# Shaping a nanobody against a DUF86 protein

The target is a DUF86 domain-containing protein from Rhizobiaceae: MNSDRIRYLLDRIERAASEAKTMIETVDKAAFLDDIVVQRAVGMSLLMASEAAAQLIKLSPEFVAEHPDIPWNAIRGMRNRIAHEYFDINLERVWDTVKTDVPDLLSRLYLLRNWRAQGE

The starting binder is a 125-residue nanobody: QVQLVESGGGVVQTGDSLMLSCTVSGHSFSKSAIGWFRQTPRKQREFVAAISPSGSSTIYGNSVKGRFTVSRDNAKNMVYLRMNSLKPEDTAVYFCAVEALLGGSLDDEDEYFYWGQGTQVTVSS

Here is the predicted structure of the unmutated complex.
């Protein structure tokens, strides 16, 4: 069982996603769209989350299959969009991702970690 | 909270038409692609159709191309699947799904974050 490495990778996904959320909490959409520094910081945080998800999928396909309420492949897929298509990235989509999807993802990760802590 | 509700399923005869609809709430609907997938008990989930955020691009699975049409009404947060010339092999539970995060390939079920509960379509011989 790779439970320590799974826990480490889950923590990295959660931390990176939480940092992206925090980075835009004090700005509005117009400010975000005009601030390349915040845009790149958010982009890097999403990239870090996607990389950790890719490592977790490789490490334990079994764990990933047991938790289908987490969109593992969609999280991993962000890596390709950010790294490959960065100059054409839709910044309004990035804003919506961090304002809507990231909080939902964080709540699902919180439930997953608390369930395992109780069951271990 | 994002919610998807499919409707319009039922029992029909071979050759009939049927229209499914999906209502999406709690999401920036107009900025997300929407997909339709179907599932039978013995097969993996199959891609049926997808539509781009604006509605300007559509793609279809090979088994339904020419018979099914996907459309959307962004003002009502609704997506539709018109199914013509139905065959017994179209019998399945049909799901709508919303692409989320940064998006991806429209025919890949793994790029869809939010899923409805599904609606049953049964096509009799």
């Amino acid at each position: 069982m790779n439970s320590d490495r799974i826990r480490y990778l889950l923590d990295r996904i959660e931390r990176a996603a939480s940092e992206a959320k925090t980075m835009i909490e004090t700005v509005d959409k117009a400010a975000f769209l005009d601030d390349i520094v915040v845009q790149r910081a958010v982009g890097m945080s999403l990239l870090m989350a996607s990389e950790a998800a890719a490592q977790l999928i490789k490490l334990s396909p079994e764990f990933v299959a047991e938790h289908p309420d987490i969109p593992w492949n969609a999280i991993r897929g962000m890596r390709n969009r950010i790294a490959h298509e960065y100059f054409d990235i839709n910044l309004e989509r990035v804003w919506d991702t961090v304002k809507t999807d990231v909080p939902d993802l964080l709540s699902r990760l919180y439930l997953l970690r608390n369930w395992r802590a109780q069951g271990e | 909270q994002v919610q998807l509700v499919e409707s319009g399923g039922g029992v029909v005869q071979t050759g009939d038409s049927l229209m499914l609809s999906c209502t999406v709430s709690g999401h920036s609907f107009s900025k997300s692609a929407i997909g339709w997938f179907r599932q039978t008990p013995r097969k993996q989930r199959e891609f049926v159709a997808a539509i781009s955020p604006s509605g300007s691009s559509t793609i279809y699975g090979n088994s339904v191309k020419g018979r099914f049409t996907v459309s959307r009404d962004n003002a009502k947060n609704m997506v539709y699947l018109r199914m013509n010339s139905l065959k017994p092999e179209d019998t399945a539970v049909y799901f709508c799904a919303v692409e989320a995060l940064l998006g991806g390939s429209l025919d890949d079920e793994d790029e869809y974050f939010y899923w409805g509960q599904g609606t049953q379509v049964t096509v009799s011989s």

The target site is mostly helical, mixing hydrophobic residues such as I75, M78, I82 and V94 with charged ones such as R81, R93, D96, D101 and D104. Numbering runs sequentially along each chain and follows no antibody scheme.

All structures and outcomes here are computed predictions, not measurements. Each variant is made from the baseline, the best design so far, and compared with it.

## The CDR3 loop

The starting nanobody has no reliably modelled placement on the target, so its contacts are unknown. Are the CDR3 mutations E99P and F113L, taken together, favourable or unfavourable for binding?

Unfavourable, by prediction. The placement stays uncertain, so contacts cannot explain the loss, and neither mutation can be blamed alone.

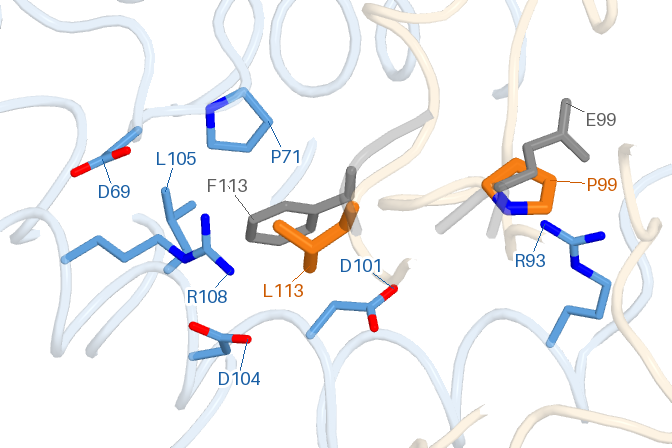
Binder mutations E99P and F113L near target P71, R93, D101 and D104, with old side chains gray, new ones orange and target residues blue. Each close-up shows one of several predicted models, with close polar atoms joined by dashes; the text counts only contacts that most of the models share.

G103F puts an aromatic ring on a flexible CDR3 glycine with no known partner. Is predicted binding stronger or weaker?

Weaker. This variant also fails to settle on the target, leaving the cause open.

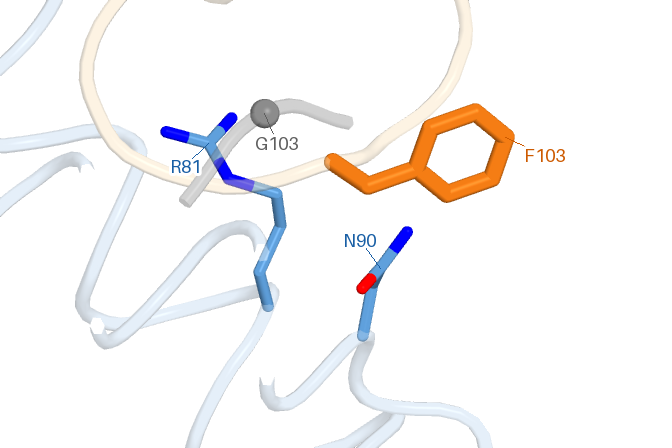
G103F with target R81 and N90, the old binder laid onto the new pose.

Y114I trades a CDR3 tyrosine, likewise unplaced, for a branched aliphatic residue. Is this a neutral change?

No, it is predicted to be detrimental. With no trustworthy complex to inspect, the reason is unclear. The starting design remains the baseline.

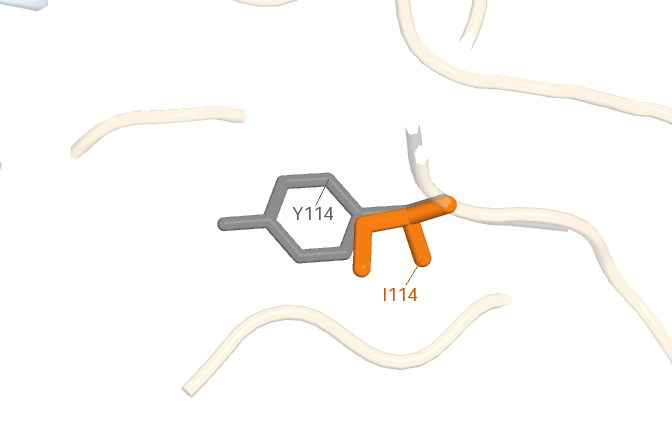
Y114I, the old binder laid onto the new pose, with no target residue near enough to draw.

## CDR1 and the middle of CDR3

S32R replaces a small CDR1 serine, whose contacts are unknown, with a long, positively charged arginine. Does it help or hurt?

It helps predicted binding, and the variant becomes the baseline. The nanobody now takes a definite position, with its R32 forming salt bridges to target D96 and D101 and a hydrogen bond to T100. It also lies against target R93, a like charge, but attraction to the acids probably outweighs that repulsion.

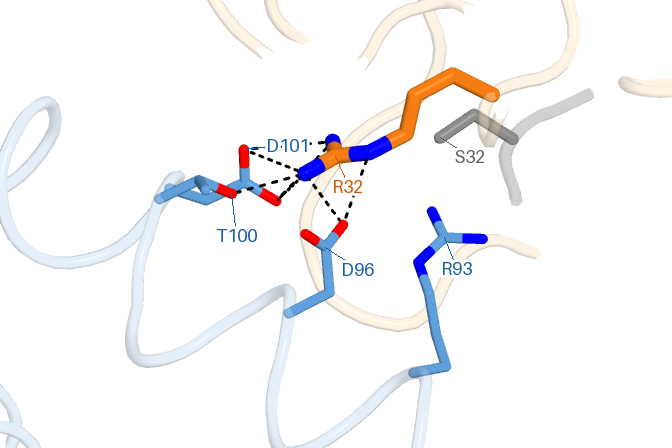
S32R with target R93, D96, T100 and D101.

In this baseline, L102 of CDR3 nestles among target M78, R81, I82, V94 and T97. Does L102F make binding stronger or weaker?

Far weaker, the prediction says, and the nanobody loses its defined placement. Both side chains are hydrophobic, so shape is the likely issue: a rigid, flat ring may not suit a pocket that takes a branched leucine.

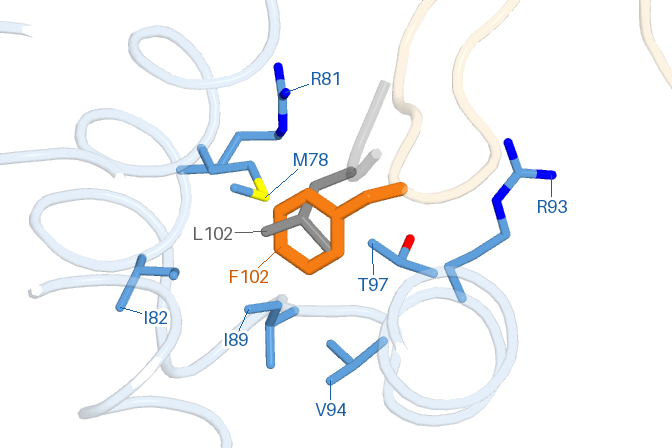
L102F among target M78, R81, I82, V94 and T97.

R32A trims away the binder side chain that reaches target R93, D96, T100 and D101. Is binding indifferent to this?

No, it is expected to suffer. The complex becomes uncertain again, as with serine, which suggests that arginine's charge and reach help anchor the nanobody.

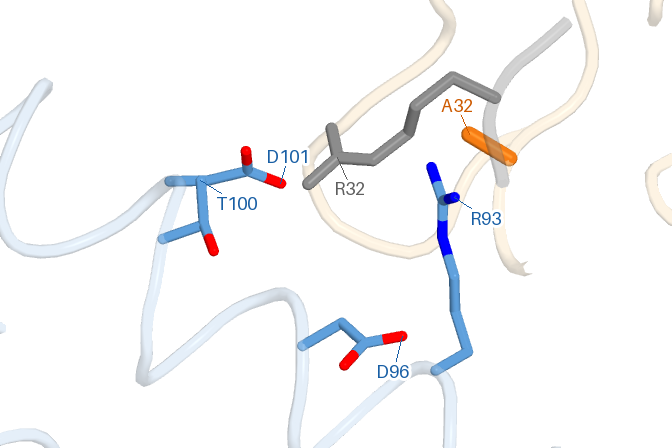
R32A with target R93, D96, T100 and D101.

Binder S105, in CDR3, makes no lasting contact with the target. Is S105Y favourable or unfavourable?

Neither; it looks neutral in the prediction, and serine stays. The tyrosine finds no steady partner either, which may explain the tolerance. Elsewhere, binder A100 meets target P71, and binder D108 and E111 reach target N73, without evident benefit.

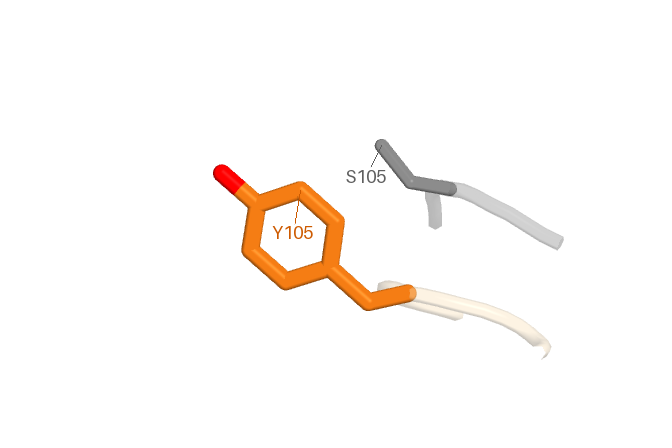
S105Y, with no target residue close enough to show.

H27V changes a CDR1 histidine that rests on target T100. Alongside it, L101A shortens a CDR3 leucine that touches target A74, I75, M78, T97 and D101, and whose backbone hydrogen-bonds to R93, T97 and D101. Does this variant bind more strongly or more weakly?

More strongly, as modelled, and both mutations enter the baseline. Binder V27 only grazes T100, while A101 keeps the backbone bonds to R93 and D101 and sits against target D96 and T97. Binder R32 no longer crowds the like-charged R93, though binder E99 stops packing on R93 and Y114 loses a hydrogen bond to target D104. A smaller residue may let CDR3 seat better, but this variant cannot separate the two mutations.

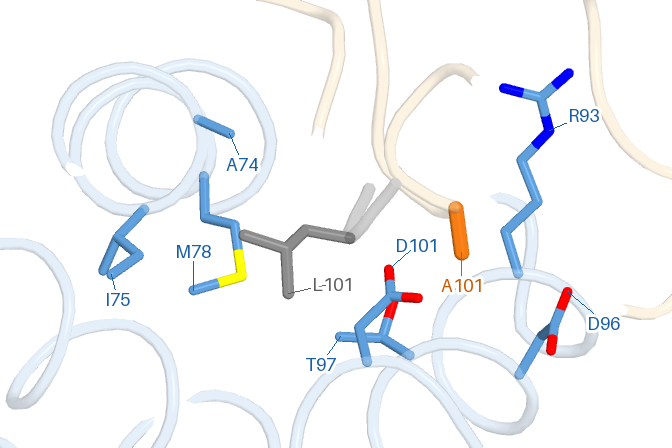
L101A with target A74, I75, M78, R93, D96, T97 and D101.

## The far end of CDR3

Binder D110 lies against target N73, hydrogen-bonds to it, forms a salt bridge with R76 and bonds backbone to backbone with A74. Binder Y114 hydrogen-bonds to target D101 and leans on D101 and D104. Is the pair D110E and Y114H neutral?

No, the computed effect is detrimental. H114 preserves the tyrosine's contacts, whereas E110 keeps the packing and salt bridge but loses the hydrogen bonds. The longer acid may fit less neatly, although the histidine could contribute too.

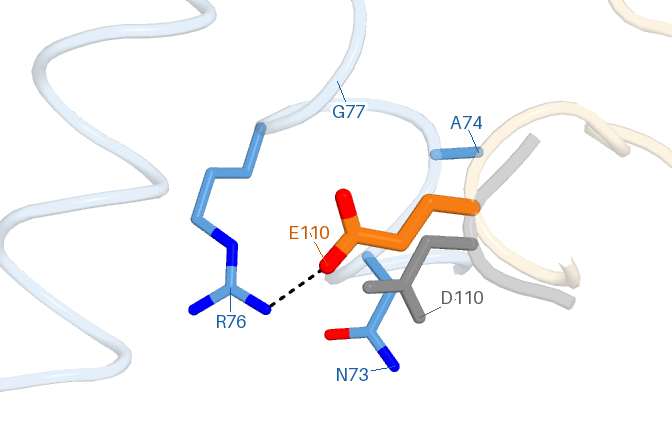
D110E with target N73, A74, R76 and G77.

Binder F113 rests against target P71, A74 and D101. Does F113W work for or against binding?

Strongly for it, by prediction, and W113 joins the baseline. Tryptophan retains those partners, extends to target I75 and L105, and hydrogen-bonds to D104. The backbone of binder G103 also gains a bond to target R93. The indole probably suits this spot because it covers more hydrophobic surface while offering an NH to the acidic edge.

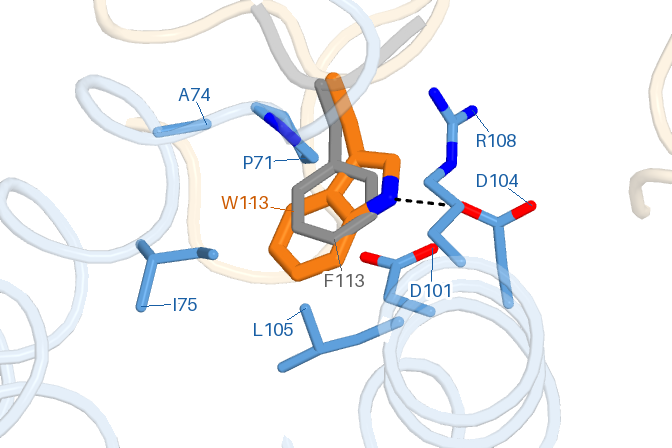
F113W with target P71, A74, I75, D101, D104 and L105.

## Around target M78, R81 and R93

L102F returns, now with Y114R. The binder's leucine currently touches target M78, I82, I89, R93, V94 and T97, and its tyrosine meets D101 and D104. Is the result stronger or weaker binding?

Much weaker, in the prediction. F102 occupies the pocket and adds a backbone bond to target R81. R114 gives up D101 for a salt bridge with D104 and a bond to the backbone of target D69, but presses against the positive R108. Binder V2 and V27 also gain packing on target D104 and T100, respectively. Since L102F hurts alone, it is a likely culprit, perhaps compounded by charge repulsion. New contacts do not guarantee a better fit.

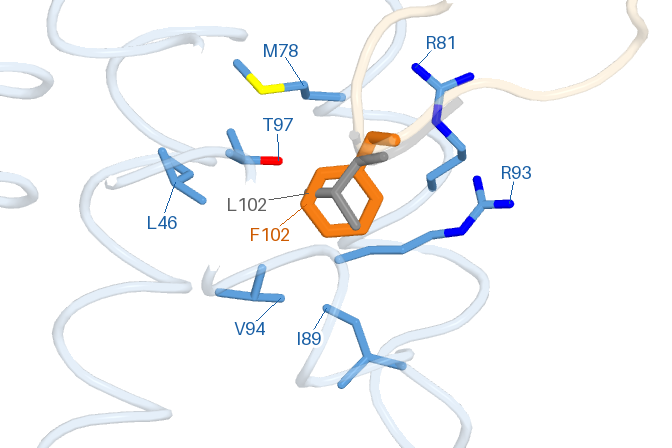
L102F with target L46, M78, R81, I89, R93, V94 and T97.

Binder A101 sits against target D96 and T97, its backbone bonded to R93 and D101. Is restoring leucine with A101L a neutral step?

No, it is predicted to be very damaging. Leucine keeps only the R93 bond and D96 contact. The disturbance spreads: binder R32 loses its salt bridge to D96, G103 its bond to R93, and W113 its contact with target L105. Bulk here seems to displace the loop, suggesting that L101A contributes to the earlier paired gain.

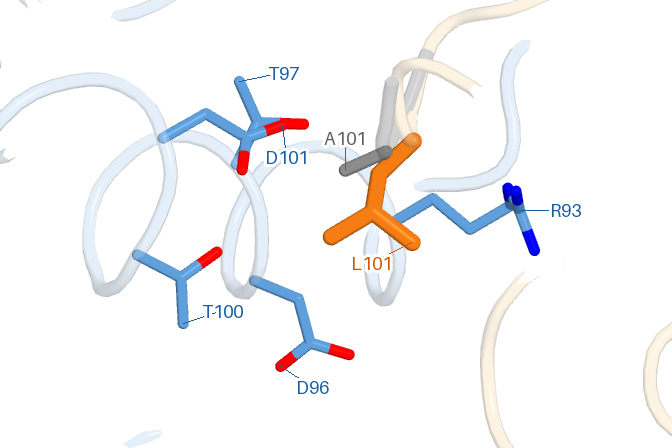
A101L with target R93, D96, T97, T100 and D101.

Binder G103 now hydrogen-bonds through its backbone to target R93. In this setting, does G103F strengthen or weaken binding?

It sharply weakens modelled binding. The phenylalanine lies against R93, its backbone bonds to target R81 instead, and binder E111 loses its salt bridge with R81. Glycine may allow a close approach or backbone shape that the ring prevents.

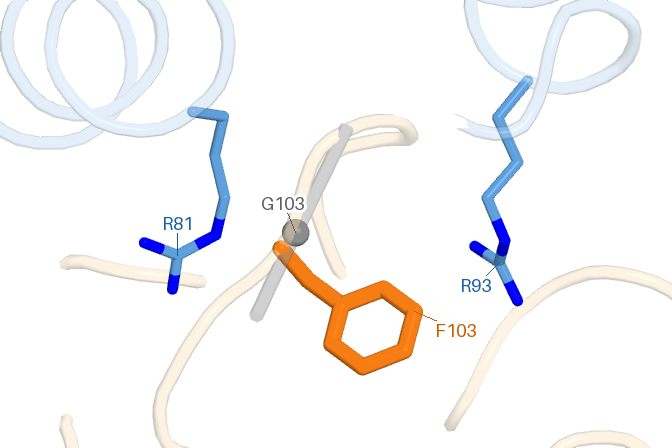
G103F with target R81 and R93.

R32H replaces the binder arginine paired with target D96 and D101, while L102W enlarges the leucine in the pocket around target M78, I82 and V94. Is the combination stronger or weaker?

Far weaker, as computed, with no dependable placement left. Histidine is shorter than arginine and mostly uncharged, and tryptophan is even larger than phenylalanine. Either could plausibly do harm, and their shares cannot be separated.

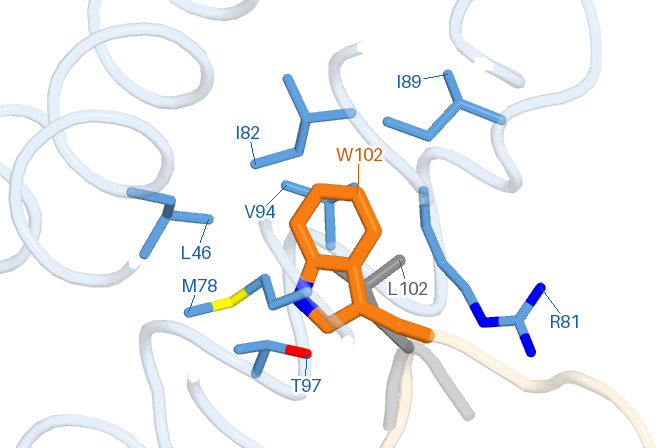
L102W with target L46, M78, I82, I89, V94 and T97.

## CDR3 along target N73, D104 and R81

Binder D110 touches and hydrogen-bonds to target N73, while W113 spans target P71, A74, I75, D101 and L105 and bonds to D104. Do D110H and W113Y together leave binding unchanged?

No, predicted binding declines. H110 touches N73 without the hydrogen bond. Y113 bonds to D104 and the backbones of D101 and L105, but no longer packs against I75 or L105, and binder G103 loses its bond to target R93. The added polar bonds may not repay the lost hydrophobic cover, though D110H could share the blame.

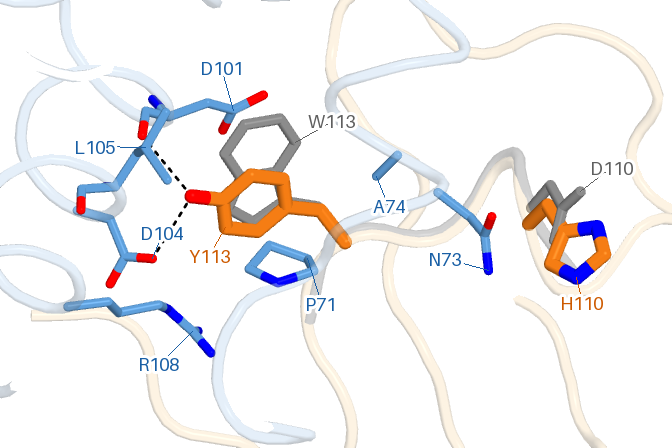
D110H and W113Y with target P71, N73, A74, D101, D104 and L105.

Binder G104 only brushes target R81. Is G104Q favourable or unfavourable?

Neither; predicted binding is about equal, so glycine stays. The glutamine lies along R81 and hydrogen-bonds to target E85. Meanwhile, binder E99 loses its salt bridge to target R93, and L102 loses touch with target I82 and T97. The gains and losses appear to cancel.

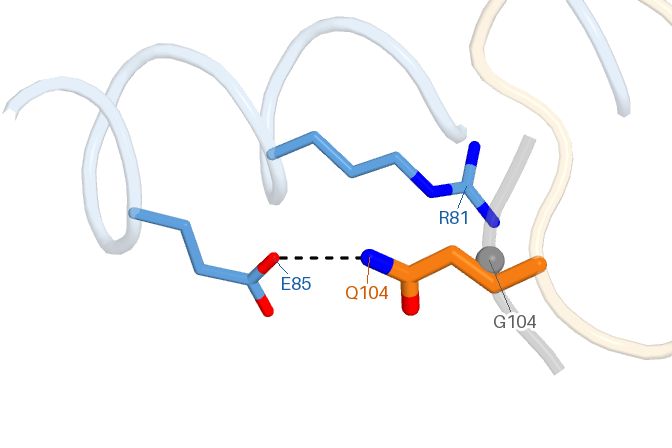
G104Q with target R81 and E85.

G103W puts the largest side chain on the binder glycine whose backbone bonds to target R93. Should we expect stronger or weaker binding?

Much weaker, and the modelled nanobody no longer has a clear position. As with phenylalanine, the likely reading is that this part of the loop cannot accommodate an aromatic ring well.

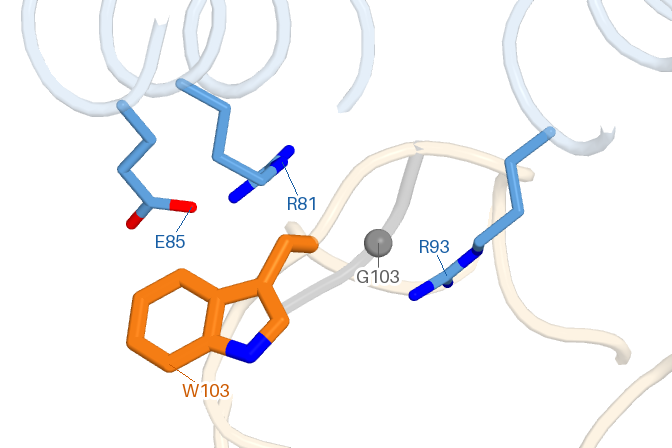
G103W with target R81, E85 and R93, the variant laid onto the earlier design's pose.

## The whole interface

The best design carries H27V, S32R, L101A and F113W. It is predicted to bind far better than the start, with a confidently modelled interface.

Its sequence is: QVQLVESGGGVVQTGDSLMLSCTVSGVSFSKRAIGWFRQTPRKQREFVAAISPSGSSTIYGNSVKGRFTVSRDNAKNMVYLRMNSLKPEDTAVYFCAVEAALGGSLDDEDEYWYWGQGTQVTVSS

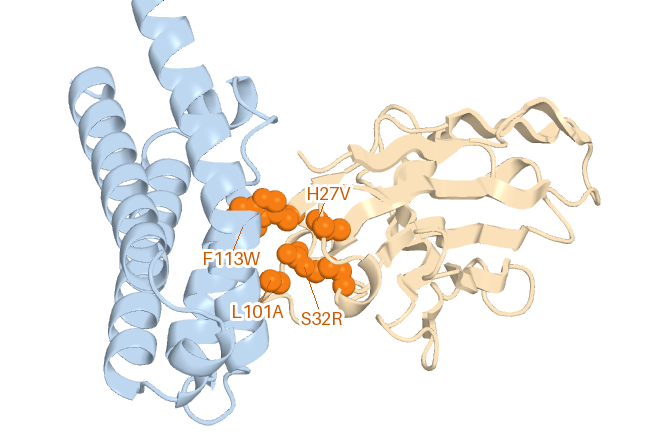
The final complex, with the target pale blue, the binder pale orange and side chains that differ from the start as orange spheres.

The predictions favour an interface carried by CDR3 and anchored from CDR1. They call for a long, positive arginine at binder position 32 to reach target D96 and D101, a leucine at 102 for the pocket around target M78, I82 and V94, and a tryptophan at 113 to cover target I75 and L105 while bonding to D104. Binder positions 101 and 103 do best small, as alanine and glycine, with their backbones bonded to target R93.

Around this core, binder E99 and E111 pair with target R93 and R81, and binder D110 and Y114 hydrogen-bond to target N73 and D101, though their individual worth is less certain. The predictions give no reason to enlarge binder positions 104 or 105, and they argue against removing the charge at 32, restoring bulk at 101, or placing aromatic rings at 102 or 103.